Interviewer: What is the target, and where does the binder sit?

Designer: It is a bacterial protein containing a calcineurin-like phosphoesterase domain. The binder, a nanobody, sits against a largely hydrophobic loop near its N-terminus.

Interviewer: The target sequence is: MLNMTFPLPVHLQKSKFLLMQLPVYFISDIHLMLNYDEQEKNRQEKLFQFMDSVAQSGGTLFIIGDLYDFYFEYKHVIPKVYFPLYQKLYSLKNTGVEIHFITGNHDHWTMDFMNQTLSTKVYFDDVSLEIHGKRFYMTHGDGILSWDRGYRLLKAVIRNKLFIWLYRWIHPTIGYGIANAISKRGRHYEHSREYNEKVLKELRIFTETIAADGHDYVLTGHYHQACIENVNGGKLVVLGDWLQYFSYAVFDGNDIELKFWEENA

The starting nanobody, numbered sequentially rather than by an antibody scheme, is: QLQLVESGGGLVQAGGSLRLSCTASGSAITMGWFRQGPGKEREFVAVINVAGGNTYYVDSVKGRFTISRDNAKNTLYLQMNSLKSEDTAVYYCAAYALVGDDYYTYWGKGTRVTVSS

Folding the sequences together gives this model.
Amino acid sequence: MLNMTFPLPVHLQKSKFLLMQLPVYFISDIHLMLNYDEQEKNRQEKLFQFMDSVAQSGGTLFIIGDLYDFYFEYKHVIPKVYFPLYQKLYSLKNTGVEIHFITGNHDHWTMDFMNQTLSTKVYFDDVSLEIHGKRFYMTHGDGILSWDRGYRLLKAVIRNKLFIWLYRWIHPTIGYGIANAISKRGRHYEHSREYNEKVLKELRIFTETIAADGHDYVLTGHYHQACIENVNGGKLVVLGDWLQYFSYAVFDGNDIELKFWEENA
Amino acid sequence: QLQLVESGGGLVQAGGSLRLSCTASGSAITMGWFRQGPGKEREFVAVINVAGGNTYYVDSVKGRFTISRDNAKNTLYLQMNSLKSEDTAVYYCAAYALVGDDYYTYWGKGTRVTVSS
Repeated sequence: MLNMTFPLPVHLQKSKFLLMQLPVYFISDIHLMLNYDEQEKNRQEKLFQFMDSVAQSGGTLFIIGDLYDFYFEYKHVIPKVYFPLYQKLYSLKNTGVEIHFITGNHDHWTMDFMNQTLSTKVYFDDVSLEIHGKRFYMTHGDGILSWDRGYRLLKAVIRNKLFIWLYRWIHPTIGYGIANAISKRGRHYEHSREYNEKVLKELRIFTETIAADGHDYVLTGHYHQACIENVNGGKLVVLGDWLQYFSYAVFDGNDIELKFWEENA
Repeated sequence: QLQLVESGGGLVQAGGSLRLSCTASGSAITMGWFRQGPGKEREFVAVINVAGGNTYYVDSVKGRFTISRDNAKNTLYLQMNSLKSEDTAVYYCAAYALVGDDYYTYWGKGTRVTVSS
């Protein structure tokens, strides 16, 4: 299992973040859309209200993959459709909120814009760190499933340096058009109960493995399920999304909770 | 780069009180206290967000310890009341800061607190 279907590339940053600002908030799978219509605008305003509450509490925000439905940066060009989010992240950092972004399978191709202009720390792999004496393992979660060998191959291709370089030569309008078409075909928020149970079973096994290595919490996105479970030796947090669940996790220094955002709550 | 100097440790009887101080040479995002008991790993005690003033404590010290900060003196305090023998440890001041484009945690040398029964 671990040799074929369960690679554990870990970005370990021990002791650096022991005093990270509390509360620590975690969200994933926002999938800001390339088509900015009124429905998408209203959805983004809900996210921005959550971010305002983060600013009021002070603290830290982790975004654990797929912030964007597709994000591909060029040396001199960024996707303009996400400007409302850029503006929001910029204002959020100016309130003193610390922002961390782990790239997902839809937005791996960042360069320097988010880090330098939006003061967002960007990670391209899983993150393992300690916050206030609790050990966190954070992964977007793509490629964990033992049966999904085709996806793991695709992931290797789209993260390949030569592929990225060749794709960057495609006219941006065409490249984003291709990505948008793929995203529309692949967007599916409903799976059978049997499929969801199989996914959760794999996530529990993954969590047991990581917890055996001394982690207290395992946080994952990608699968668009929102739950929190004690697993032998640790706690699995599946972060949901900002399409159906509007869920987030919050760590208060002692323990983590999964919550659902409600306007005017 | 950021220097932290603790003071205020000492010997105290169970049920007594001590106040620890930590003076910082520069700005921090958060400041806090960790402690390391004999033969134990270093553990979190309390933290304060410098800008907002929010405080957080480990459960074992809630209601007994109070963290505070004097912005004018750039000094962090830990008021420890109702001390127990299990509070015996070296207490470390720590600070979390953004230096350039990256985050760092800085540590003081520690101050010893011994609680006798």

What kind of evidence do we have?

Designer: Structures and outcomes alike are computed, not measured, with each verdict on binding predicted from a modelled interface score.

Interviewer: What does A95T do?

Designer: The modelled interaction gets much weaker. Binder A95 only grazes target L19, and with threonine no reliable pose emerges. There may be too little room for a branched side chain.

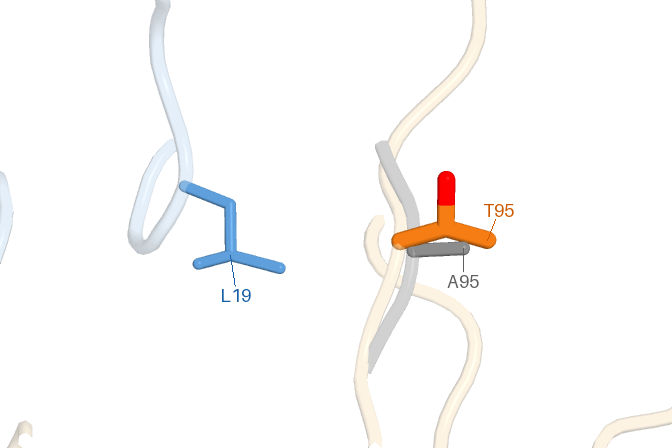
A95T on the earlier pose near target L19, with the old side chain gray, the new orange and target residues blue. In every panel, a dashed line is a polar contact in that particular model; the text goes by what most predictions agree on, which may be fewer bonds.

Interviewer: And Y96K?

Designer: It is far inferior by the score. Binder Y96 lies against target F17, L19 and M20 and hydrogen-bonds to E98. The lysine variant has no dependable placement, perhaps because charge suits this greasy patch poorly.

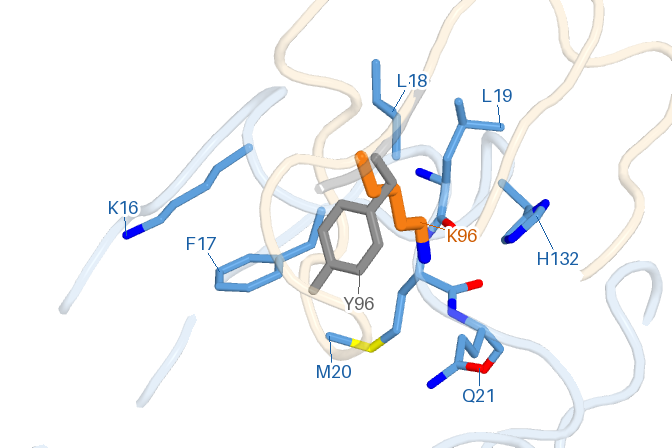
Y96K on the earlier pose, beside target F17, L19 and M20.

Interviewer: What about Y104E?

Designer: The modelled interaction gets stronger, making this the running best. Where tyrosine merely brushes target K16, glutamate forms a salt bridge with it, a likely source of the gain.

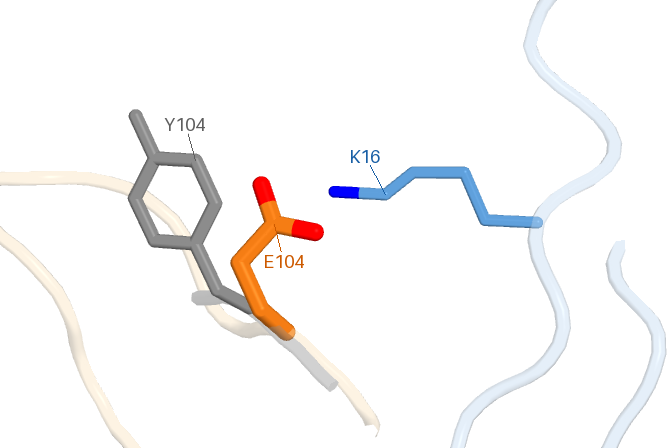
Y104E beside target K16.

Interviewer: How does Y96R/T105R fare on that background?

Designer: By the score, it is far inferior. Binder R96 pairs with target E98, but R105 loses threonine's hydrogen bonds to the target backbone at F17 and L19. The salt bridge to target K16 also disappears. Neither change can be blamed alone.

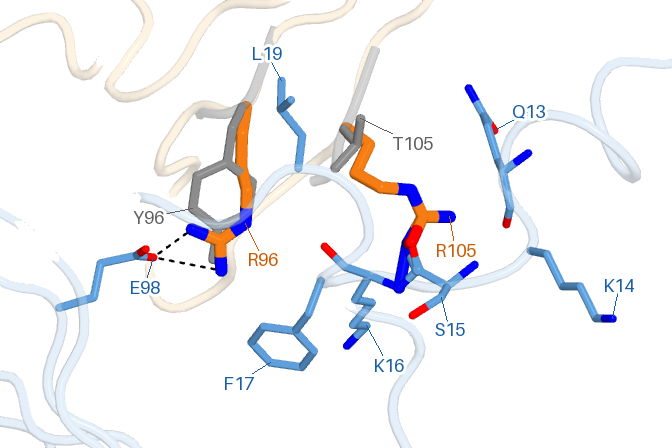
Y96R/T105R near target S15, L19 and E98, with the old binder overlaid on the new pose.

Interviewer: And T105D by itself?

Designer: The modelled interaction weakens. Aspartate still touches target F17, but trades the backbone bonds at F17 and L19 for one at L18. Threonine seems a better match for this stretch of backbone.

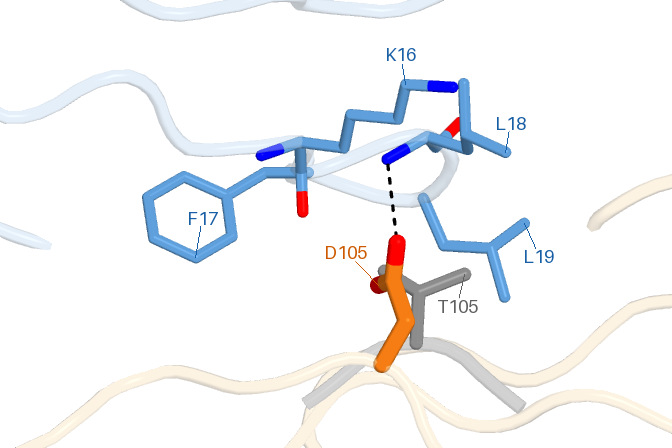
T105D beside target F17, L18 and L19.

Interviewer: What happens with Y96V/T105Y?

Designer: This variant is inferior to the running best by the score. Binder V96 keeps target L19 but no longer reaches L18, M20 or E98. Binder Y105 leans on target L18 without threonine's backbone bonds. Either loss could matter.

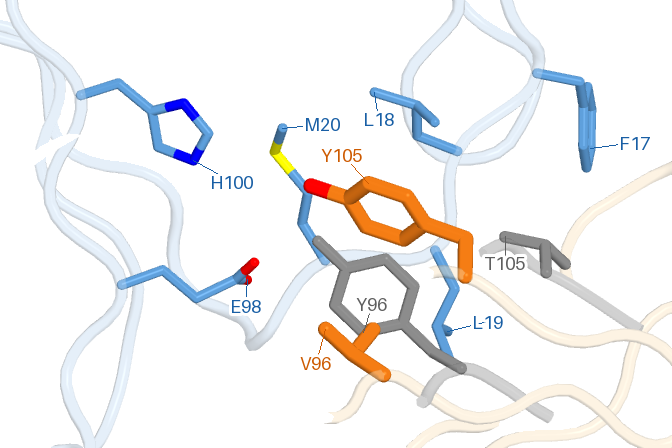
Y96V/T105Y near target L18, L19 and E98.

Interviewer: What does G32K give?

Designer: A much weaker modelled interaction. Binder G32 is just within reach of target L19, and the lysine variant cannot be placed with confidence. Glycine may leave space that the target loop needs.

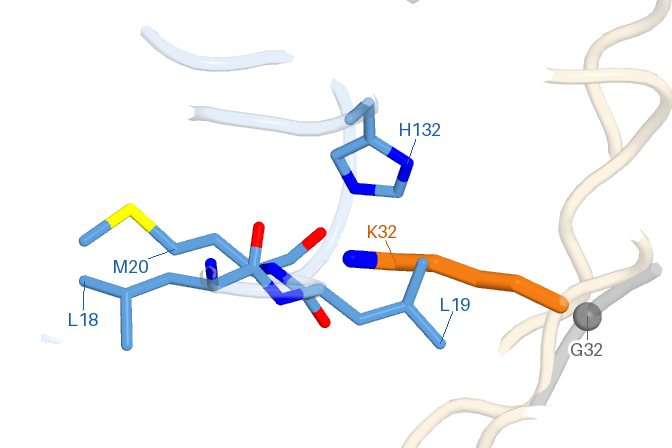
G32K on the earlier pose, near target L19 and H132.

Interviewer: How about T30S/G52N?

Designer: It is superior by the score, and both changes join Y104E in the running best. Binder S30 retains the hydrogen bond to target L19's backbone, though threonine's packing there goes. Binder N52 bonds to the backbone of target S57, where glycine has no lasting contact. The extra bond may help, but the two changes are not separated.

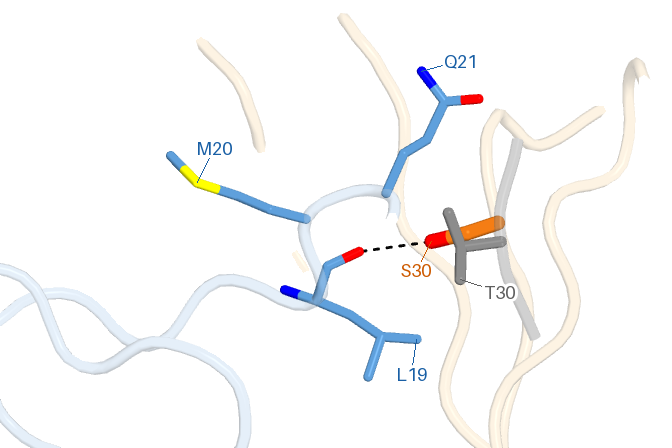
T30S beside target L19, M20 and Q21.

Interviewer: From there, what about S30T/T105D?

Designer: The modelled interaction becomes far weaker. The restored binder T30 only skims target L19 and Q21, losing the backbone bond, while binder D105 bonds to the target backbone at L18 and L19 instead of F17 and L19. Binder T30 does make its bond in earlier designs, so the trouble may depend on the combination.

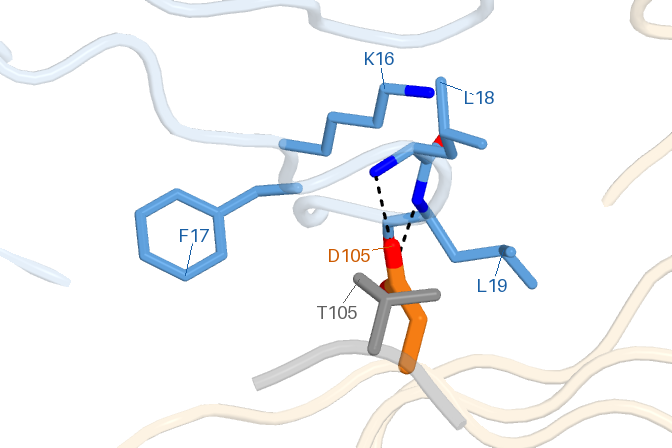
T105D with target K16, F17, L18 and L19.

Interviewer: And Y56E?

Designer: The score rates it far inferior. Binder Y56 rests on target L22 and P23 and hydrogen-bonds to L22's backbone. Glutamate hardly reaches that leucine, and the pose shifts. The ring and its hydroxyl probably help hold the nanobody in position.

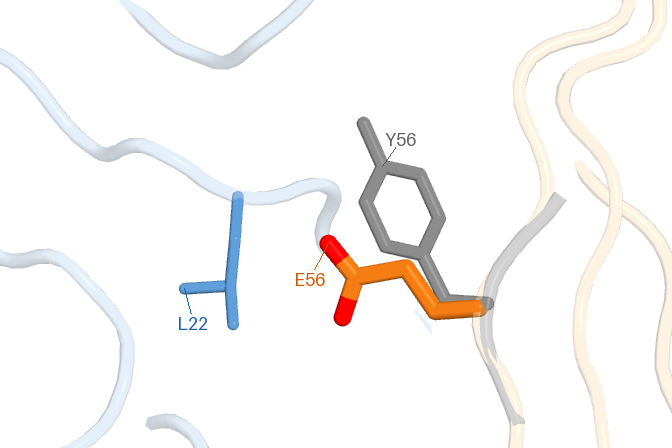
Y56E near target L22, with the old binder overlaid on the new pose.

Interviewer: What comes of Y96L?

Designer: The modelled interaction strengthens, and the change enters the running best. Leucine stays against target L18 and L19, giving up M20 and the hydrogen bond to E98. Meanwhile, binder I29, S30 and Y103 gain contacts with target E98, Q21 and L18, respectively. Position 96 appears to need hydrophobic fit more than that bond. Valine may be too short, though it appears only alongside another change.

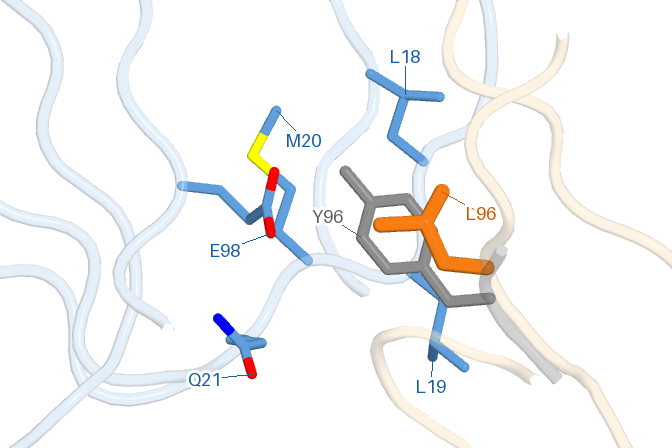
Y96L beside target L18, L19, M20 and E98.

Interviewer: How does S30I compare?

Designer: It is far inferior by the score. Isoleucine touches target L19, M20 and Q21, but has no hydroxyl, and the bond to L19's backbone is lost. Binder V47 also loses target L19 and H132. Added hydrophobic contact apparently does not compensate.

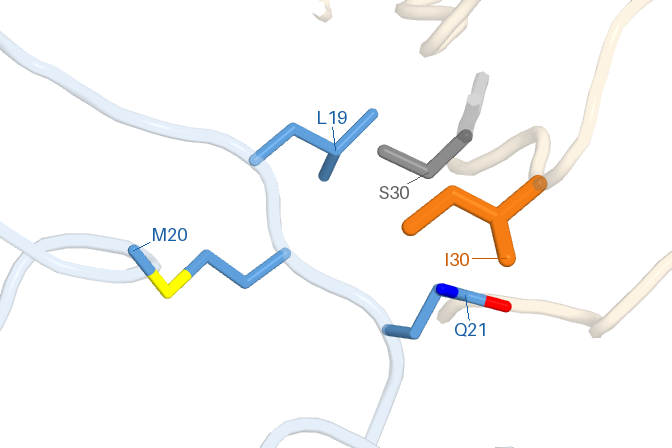
S30I beside target L19, M20 and Q21.

Interviewer: What about G32W/Y103H?

Designer: That pair weakens the modelled interaction. Binder W32 reaches target L19, M20 and H132, but the nanobody moves and its S30 loses the backbone bond. Binder H103 gains a bond to target G96's backbone while losing tyrosine's bonds to target K16 and E98 and its contacts with L18, H100 and K121. Either change could be responsible.

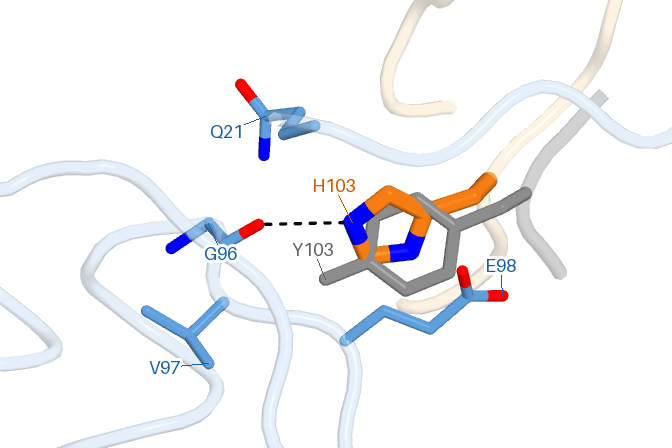
Y103H near target G96 and E98, with the old binder overlaid on the new pose.

Interviewer: And G32Y/A95M?

Designer: The modelled interaction gets much weaker. Binder Y32 meets target L19 and H132 and bonds to M20's backbone, while binder M95, like alanine, scarcely meets target L19. The pose moves, and binder S30 loses its hold on target L19 and Q21. Added bulk plausibly pushes the nanobody out of register.

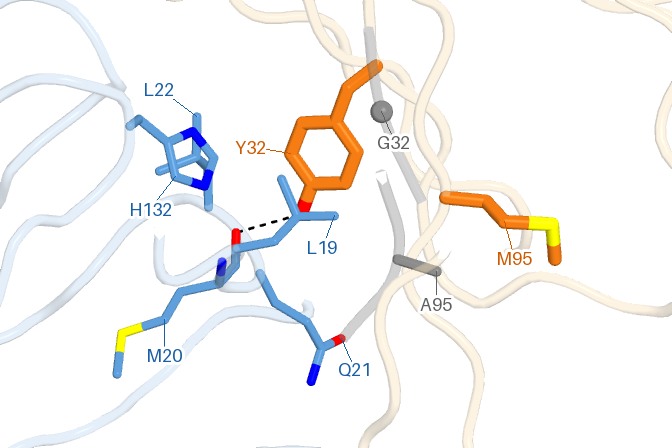
G32Y/A95M near target L19, M20 and H132.

Interviewer: Which design is best overall?

Designer: The one carrying T30S/G52N/Y96L/Y104E, which is far superior to the start by the score and has a confidently predicted interface. Its sequence is: QLQLVESGGGLVQAGGSLRLSCTASGSAISMGWFRQGPGKEREFVAVINVANGNTYYVDSVKGRFTISRDNAKNTLYLQMNSLKSEDTAVYYCAALALVGDDYETYWGKGTRVTVSS

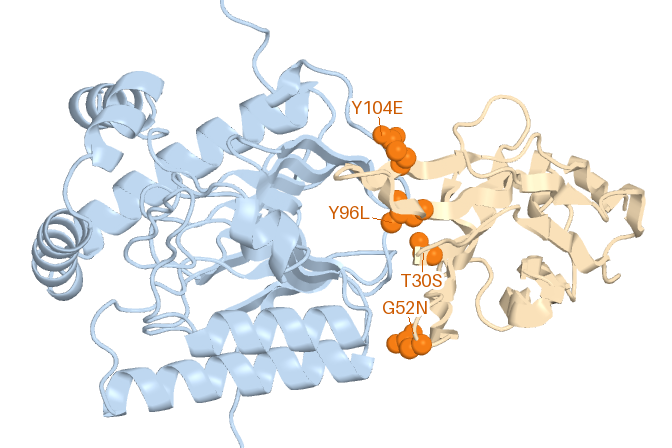
The final complex, with the target pale blue, the binder pale orange and side chains that differ from the start as orange spheres.

Interviewer: So what does this target want from a binder?

Designer: The predictions favor covering the target loop from K16 to P23 with hydrophobic side chains while hydrogen-bonding to its backbone. Binder F34, F44, V47, L96 and W107 supply much of the cover. Small hydroxyl side chains at binder 30 and 105, along with N49 and the aromatic Y56, supply the bonds.

Around that core, they favor acidic binder residues at 104 and 102 facing target K16 and K121, tyrosine at binder 103 against target E98 and H100, and asparagines at binder 52 and 54 reaching target S57.

On the binder, they disfavor bulk at 32 and 95, positive charge at 96, acidic residues at 56 or 105, and isoleucine at 30. New contacts tend not to pay when they cost the existing bonds to the loop's backbone.